# Fitting a nanobody to a phage regulatory CII family protein

A site that mixes arginine with leucine poses two chemical problems at once. Its charged groups need polar partners to replace the water they lose on binding, while its hydrocarbon surfaces need close nonpolar cover. The site studied here, spread over helices and loops of a phage regulatory CII family protein from Bilophila wadsworthia, was of this kind.

Target sequence, possibly one domain of the protein: MKEGTPNIGAVCQRLAKHAPSGLSVEQIVYRLGRPYNTLMSELSPLRDTHKFDVNLLIPLMRLAGSTEPLHEMARALGGVYVDFLPVSDAAHPVHG

Starting nanobody (VHH): EVQLVESGGGLVQAGGSLRLSCVASGITGNIDGMAWYRQPPGNERDWVATIFDDDLKYADSVKGRFTVSRDNAKNTLYLQMNSLEPEDTATYYCWDLERGIWGQGTLVTVSS

A model of the two together, with the target as the first chain:
């Protein structure tokens, strides 16, 4: 039986390189305060000697404009994550 | 606390124009990184445009028709939408990329 643990670092590296928000990787690394080569090594699927700071996950997802890493983590733990989007007031009638 | 409120949505004929506003309150600085997203009925949220510092970026589907701009004196983000098509029908949301805050959305309906 294979235990599927996704490579979250690889997902994050792809998001930094191809951000749905339209930001370039240079803009993302600048705002995260990390040098390009450092961040890419920390997120590399080919390396196990560099450690990515987990506290950068949320800022990275915000700048990249994607919660894909969070979806993958939820799936790997047997759950689901649903992106929050605000709803209009008409979608929440009061019945209580 | 920071809040984003969109306005300016409504019903418009194909080929028409609308200007959306997103007013940010509770901010103690500039709104340097902001984006517009849209969610068509029954579909996933799509990126529309981003303003990041002075850099402007657009999805291919809206290039040449939509313009994003910012008025820092009013802490307001704008989306000027021209040459609207029925495919532009969606709820439009503004997003603060650095603070992680969504607005409540404003509905745009483009009729043929």
């Amino acid at each position: 039986m294979k235990e599927g643990t996704p490579n979250i670092g690889a997902v994050c590296q792809r998001l930094a390189k191809h951000a749905p928000s339209g930001l370039s990787v240079e803009q993302i690394v600048y705002r995260l305060g990390r040098p390009y080569n450092t961040l890419m090594s920390e997120l590399s699927p080919l390396r196990d000697t560099h450690k990515f700071d987990v506290n950068l996950l949320i800022p990275l997802m915000r700048l990249a404009g994607s919660t894909e890493p969070l979806h993958e983590m939820a799936r790997a733990l047997g759950g689901v994550y649903v992106d929050f989007l605000p709803v209009s007031d008409a979608a929440h009638p009061v019945h209580g | 606390e920071v809040q984003l409120v969109e306005s300016g949505g409504g019903l418009v004929q194909a080929g028409g124009s609308l200007r959306l506003s997103c007013v940010a309150s509770g901010i103690t600085g500039n709104i340097d990184g902001m984006a517009w997203y849209r969610q068509p009925p029954g579909n996933e949220r799509d990126w529309v445009a981003t303003i990041f510092d002075d850099d402007l970026k657009y999805a291919d589907s809206v290039k040449g028709r939509f313009t994003v701009s910012r008025d820092n004196a009013k802490n307001t983000l704008y989306l000027q939408m021209n040459s609207l098509e029925p495919e532009d029908t969606a709820t439009y949301y503004c997003w603060d990329l650095e603070r992680g805050i969504w607005g409540q959305g404003t509905l745009v309906t483009v009729s043929s």

Residues were numbered sequentially along each chain, without an antibody numbering scheme. Every structure and binding outcome described here was computed rather than measured. The starting nanobody could not be placed reliably on the target. Each mutant was made from, and compared with, the best design so far.

## 1. G33V/D55E

G33V/D55E was predicted to boost binding and was carried forward. A defined complex emerged, with V33 in CDR1 grazing target L23 and R31, and E55 in CDR2 hydrogen bonding to target Q27. Valine may have stiffened its loop, and glutamate reaches farther than aspartate, but their contributions could not be separated.

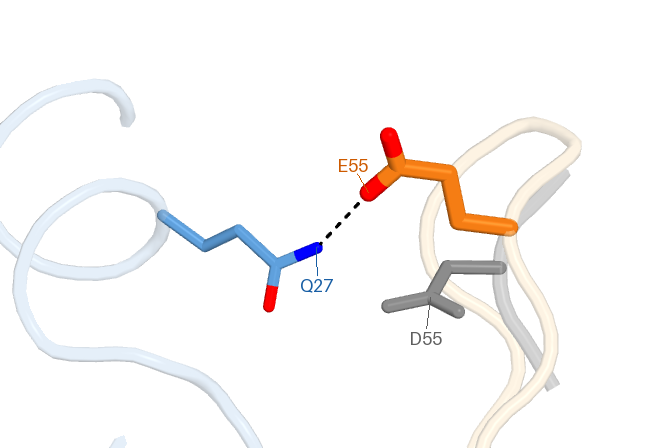
D55E beside target Q27, with the old side chain gray, the new one orange and target residues blue. Dashes in these pictures mark polar contacts in a single prediction; the text follows the consensus of the predictions, so the two can differ.

## 2. F52Y

Computed binding was essentially unchanged by F52Y, so phenylalanine stayed. Either ring at this CDR2 position lay against target L23, Q27 and R31. Tyrosine added a hydrogen bond to the Q27 backbone, which perhaps only repaid the cost of stripping water from its hydroxyl.

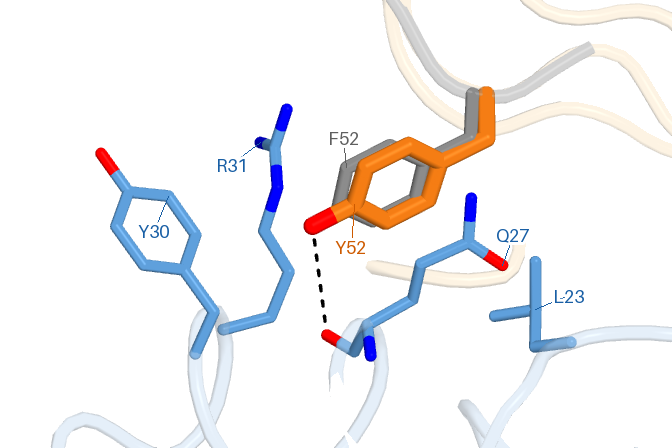
F52Y with target L23, Q27, Y30 and R31.

## 3. V33L/G100K

With V33L/G100K, computed binding went down sharply. Binder V33 had lightly contacted target L23 and R31, and G100 in CDR3 had skirted target R62, but the mutant had no dependable placement. Leucine may have crowded the interface, or lysine may have been repelled by the arginine.

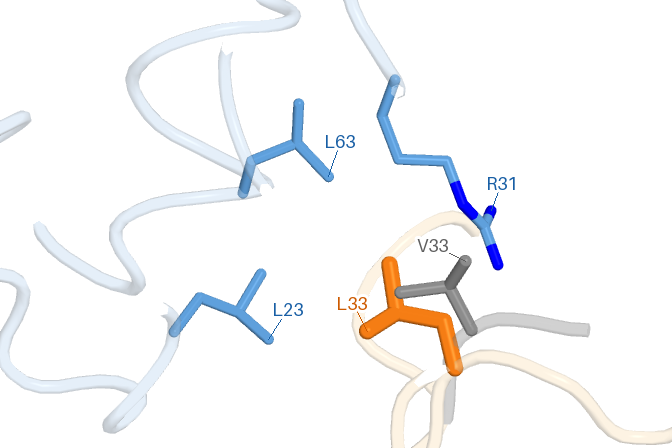
V33L with target L23, R31 and L63.

## 4. D32I/F52L

D32I/F52L was predicted to diminish binding greatly. It removed a CDR1 carboxylate at the edge of target R31 and the ring covering target L23, Q27 and R31. Either loss could have accounted for the absence of a well-defined complex.

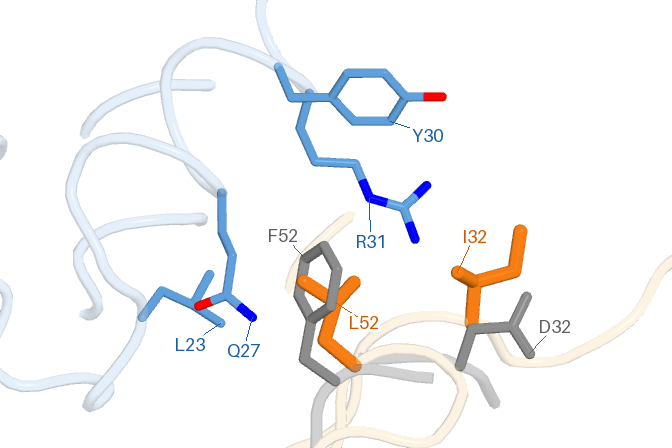
D32I/F52L with target L23, Q27, Y30 and R31.

## 5. D53W

Computed binding went down with D53W. This CDR2 aspartate had formed a salt bridge with target R31, and with tryptophan the nanobody's placement became uncertain. The bulky indole may have fitted poorly, so the result did not establish that the charge itself was needed.

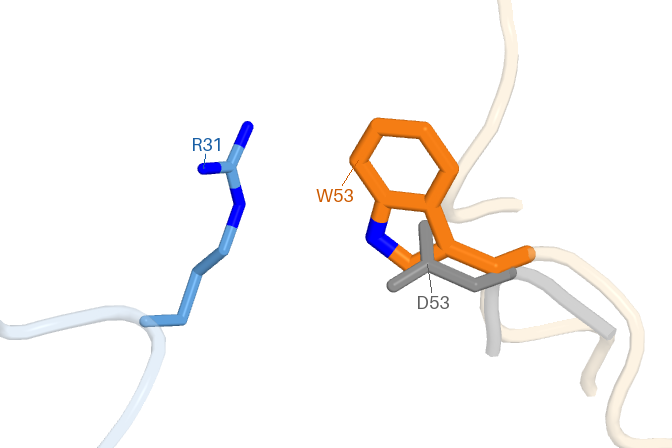
D53W beside target R31.

## 6. L97F/G100L

A large drop in computed binding followed L97F/G100L. In CDR3, L97 had rested on target S21 and G100 had just reached target R62, whereas the mutant gave no reliable arrangement. Added hydrophobic bulk was evidently insufficient in itself, and the rigid phenyl ring may have been the wrong shape for position 97.

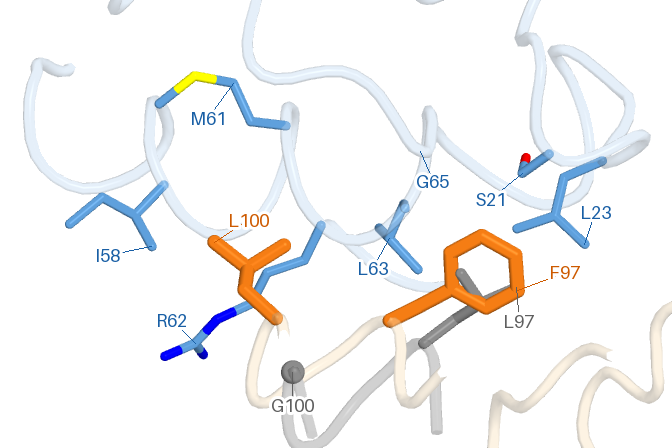
L97F/G100L with target residues including S21, R62 and L63.

## 7. T50I/F52I

T50I/F52I sent computed binding far down and left the complex undefined. In CDR2, T50 had both contacted target L23 and hydrogen bonded to the backbone of target S21. Isoleucine offers neither threonine's hydroxyl nor the flat face that F52 had laid over target L23, Q27 and R31, so both mutations were plausible causes.

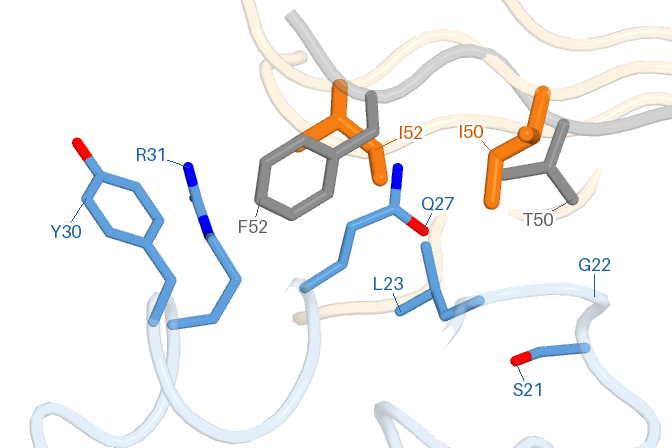
T50I/F52I with target residues including S21, L23, Q27 and R31.

## 8. R99K/G100D

R99K/G100D was predicted to diminish binding severely. Both CDR3 positions had been in marginal contact with target R62. Although an aspartate near an arginine might seem attractive, no credible complex resulted, possibly because a salt bridge requires suitable geometry as well as opposite charges.

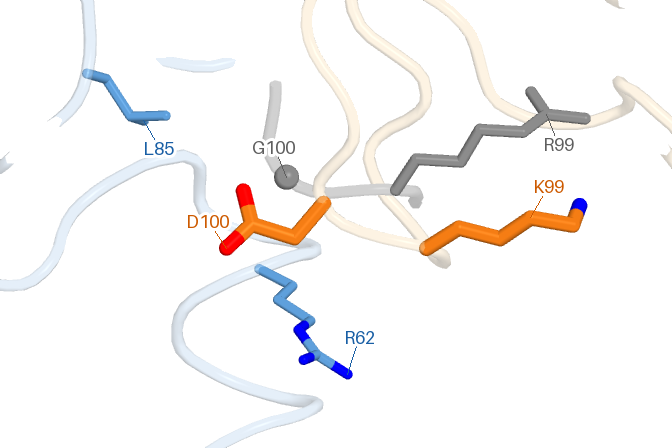
R99K/G100D with target R62 and L85.

## 9. V33D/E55I

Computed binding went down steeply for V33D/E55I, and the nanobody lost its settled position. Aspartate brought a charge to where V33 had brushed target L23 and R31, while isoleucine could not reproduce the hydrogen bond from E55 to target Q27. Polarity was probably mismatched at one or both positions.

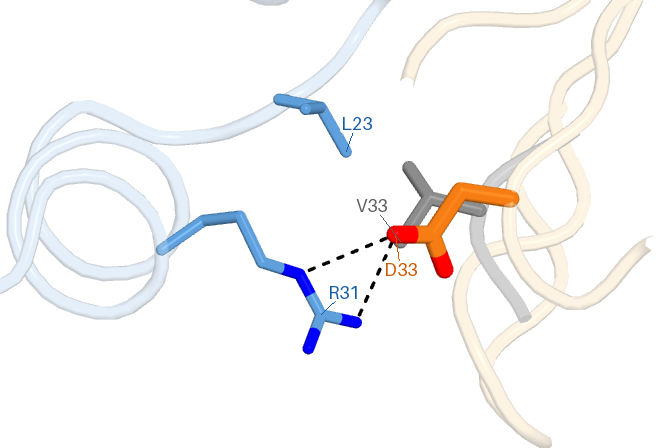
V33D with target L23 and R31.

## 10. G100W

G100W was predicted to boost binding, giving a new best design so far. Where glycine had scarcely met target R62, tryptophan lay across target R62, G65 and T67. The nanobody also shifted, and its E98 backbone gained a hydrogen bond to R62. A broad indole suits both arginine side chains and the exposed backbone around glycine, which may explain the gain.

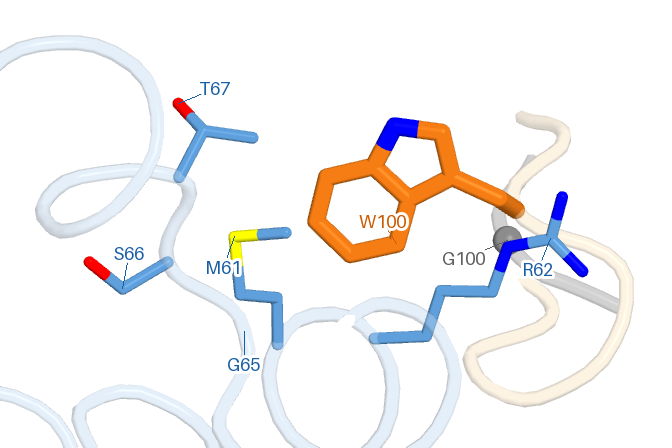
G100W with target M61, R62, G65, S66 and T67.

## 11. L97E/W100Y

L97E/W100Y brought computed binding down by a wide margin. Binder L97 had contacted target S21 and W100 had covered target R62, G65 and T67, but the mutant could not be positioned with confidence. Burying a carboxylate may have been costly, and tyrosine may have been too small to replace the indole.

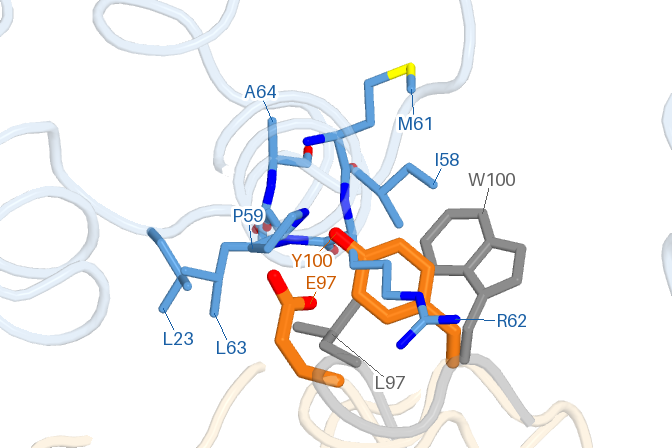
L97E/W100Y laid onto the earlier design's pose, with target residues including L23, R62 and L63.

## 12. D32E/L97F

For D32E/L97F, the prediction was greatly diminished binding. Binder D32 by now formed a salt bridge with target R31, which glutamate preserved, and F97 still met target S21. However, framework W47 lost its hydrogen bond to the S21 backbone and its contact with target S21 and G22. L97F had appeared in another poor mutant, suggesting that the ring disturbed this region, although neither mutant isolated it.

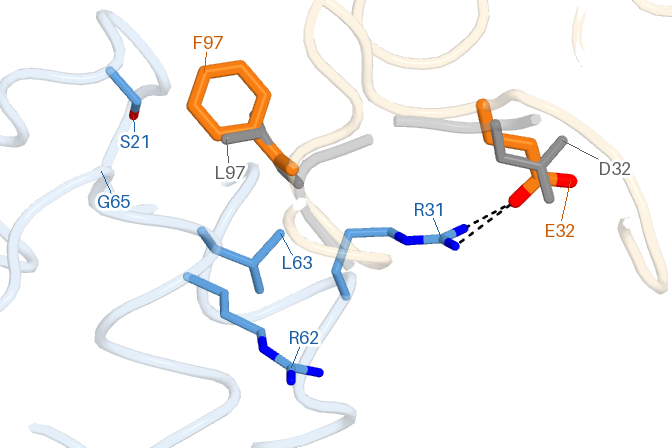
D32E/L97F with target residues including S21 and R31.

## 13. E55D/W100G

Computed binding went down with the double reversion E55D/W100G. Binder D55 kept the hydrogen bond to target Q27, but G100 retained only a glancing contact with target R62, and the E98 backbone bond to R62 disappeared. Binder L97 moved from target S21 to L63, and binder K57 settled against target G22 and L23. Given mutant 10, loss of the indole was the likelier cause.

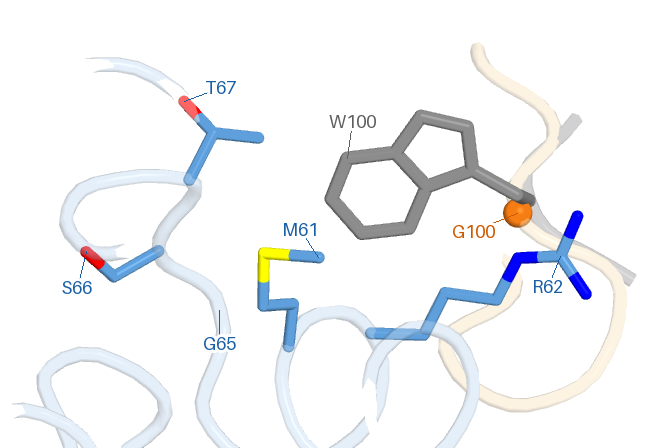
W100G with target M61, R62, G65, S66 and T67.

## 14. R99Y/W100Q

R99Y/W100Q was predicted to diminish binding drastically, and no trustworthy complex remained. Binder R99 had only skimmed target R62, whereas W100 had spanned target R62, G65 and T67. Glutamine probably could not supply that surface, although the tyrosine may also have interfered.

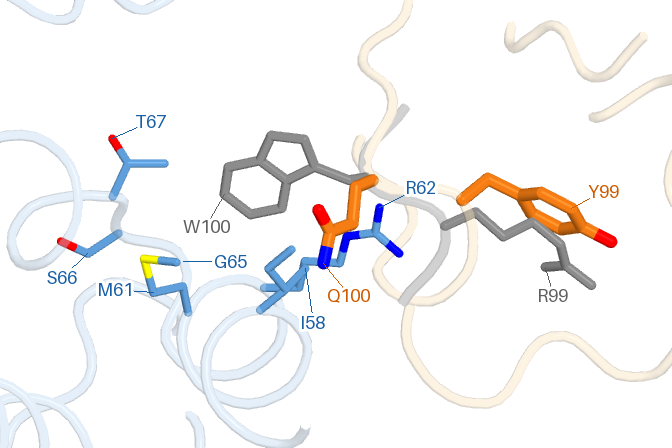
R99Y/W100Q laid onto the earlier design's pose, with target residues including R62, G65 and T67.

## 15. D53L/K57N

Computed binding went up with D53L/K57N, and both CDR2 mutations were kept. Position 53 exchanged its salt bridge with target R31 for faint contact with target Y30 and R31. Position 57 gave up a hydrogen bond to target Q27 and merely grazed G22 and Q27. Meanwhile, binder D32 gained close contact with R31 as V33 lost it. These changes did not readily explain the gain, though binder D32 and E98 also paired with R31 and may have made D53 dispensable.

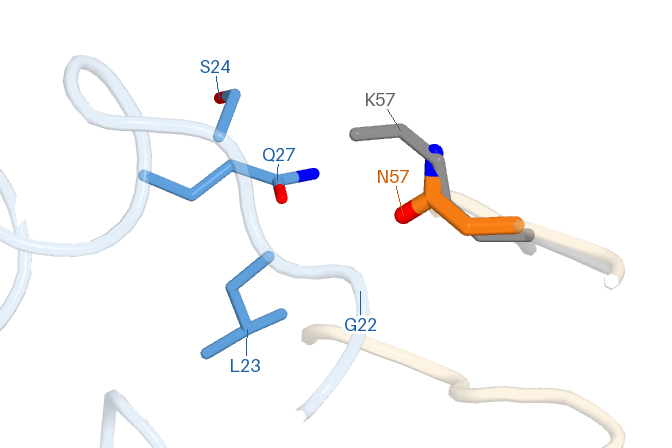
K57N with target G22, L23, S24 and Q27.

## 16. D32T/F52V

D32T/F52V produced a steep fall in computed binding. Threonine reduced the salt bridge with target R31 to a hydrogen bond. Valine still reached target L23 and Q27 but no longer Y30 or R31, which F52 had also covered. New contacts from binder V33 to L23 and R31 apparently could not offset the combined loss of charge and surface.

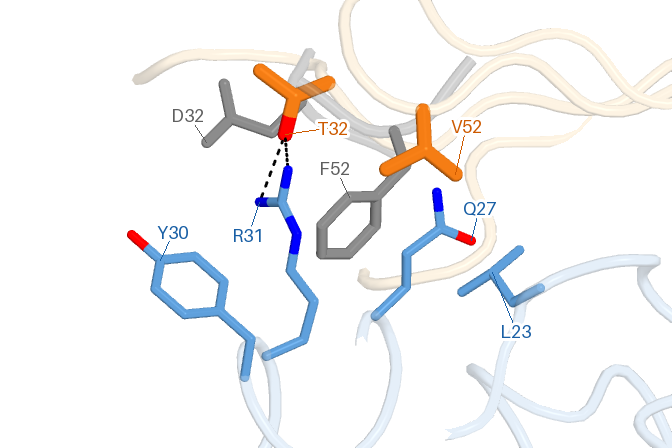
D32T/F52V with target L23, Q27, Y30 and R31.

## 17. E98D

E98D left computed binding about level and was not adopted. The shorter CDR3 acid kept the salt bridge with target R31 and the backbone hydrogen bond to target R62. It no longer nestled against target R31 and L63, while binder V33 regained contact with R31. Charge seemed to matter more here than length.

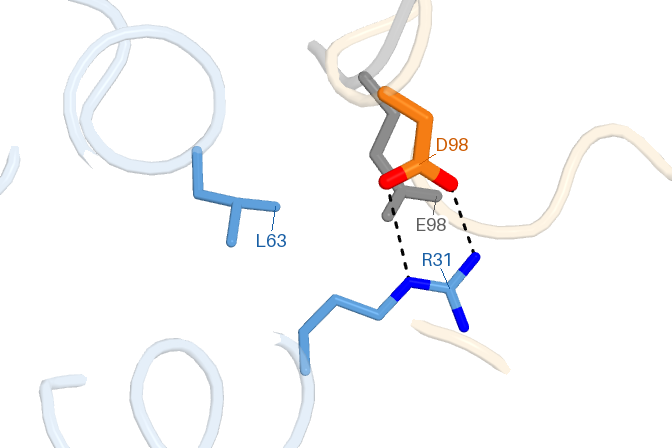
E98D with target R31 and L63.

## 18. T50Q/E98D

T50Q/E98D was predicted to diminish binding. Glutamine lay against target G22 and L23, with its hydrogen bond moved from the backbone of S21 to that of G22. Binder D98 still paired with target R31 but lost its backbone bond to R62. Binder D32 fitted less closely against R31, while V33 gained contact with target L23 and R31. Since E98D alone was neutral, the longer side chain at position 50 probably unsettled the interface.

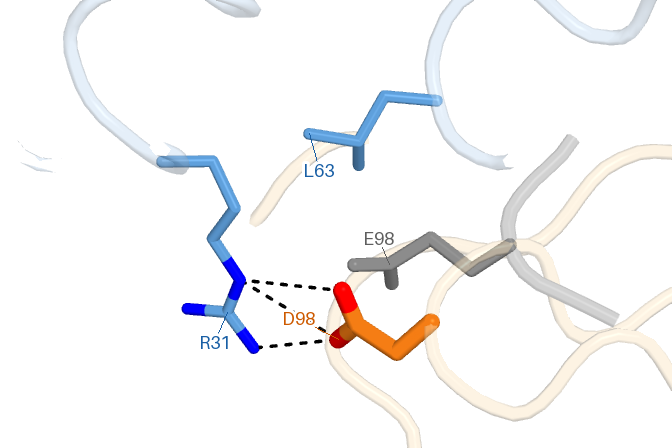
E98D, within T50Q/E98D, beside target R31 and L63.

## 19. W95L/E98D

With W95L/E98D, computed binding went up, and both mutations were retained. As with E98D alone, D98 kept its bonds to target R31 and R62, and binder V33 gained contact with R31. That comparison pointed to W95L, at least alongside D98. Neither residue at this CDR3 position contacted the target consistently, so the contacts left the gain unexplained, though an effect on loop shape was possible.

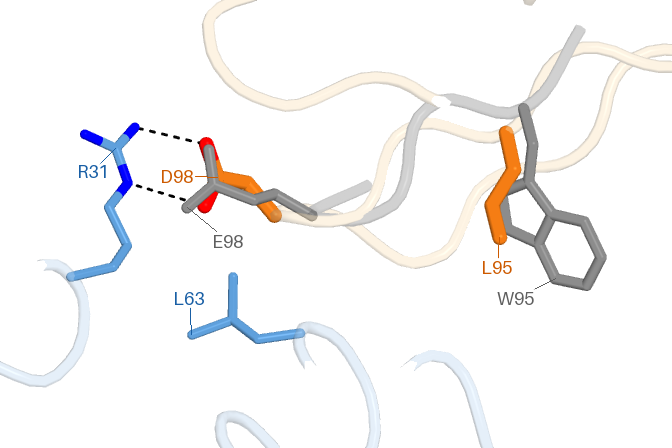
W95L/E98D with target R31 and L63.

## What the target asked of a binder

The best design overall carried G33V/D53L/D55E/K57N/W95L/E98D/G100W. It had a confidently modelled interface and was predicted to bind far better than the starting nanobody.

Final sequence: EVQLVESGGGLVQAGGSLRLSCVASGITGNIDVMAWYRQPPGNERDWVATIFLDELNYADSVKGRFTVSRDNAKNTLYLQMNSLEPEDTATYYCLDLDRWIWGQGTLVTVSS

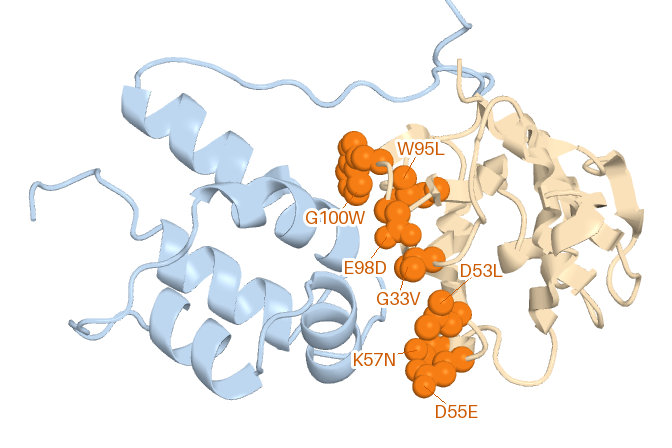
The whole final complex, with the target pale blue, the binder pale orange and side chains that differ from the start as orange spheres.

The predictions favored surrounding target R31 with both charge and nonpolar surface: acids at binder positions 32 and 98, a compact valine at 33, and an aromatic ring at 52 that also covered target L23, Q27 and Y30. At position 100 they favored tryptophan, lying across target R62, G65 and T67.

Along the target's S21–L23 loop, the preferred design bonded to the backbone through W47, T50 and N57, with L97 resting on S21. Nearby, binder E55 supplied a polar partner for target Q27. Framework R45, Y93, W102 and Q104 extended the interface to target L85, P86 and S88, although their importance was not tested by mutation.

The predictions disfavored tryptophan at 53 and glutamine at 50. They also went against mutants that placed an aliphatic residue at 52, leucine or aspartate at 33, or phenylalanine or glutamate at 97, and those that replaced D32 or W100. Most of these warnings came from paired mutations, which left the blame for any one substitution uncertain.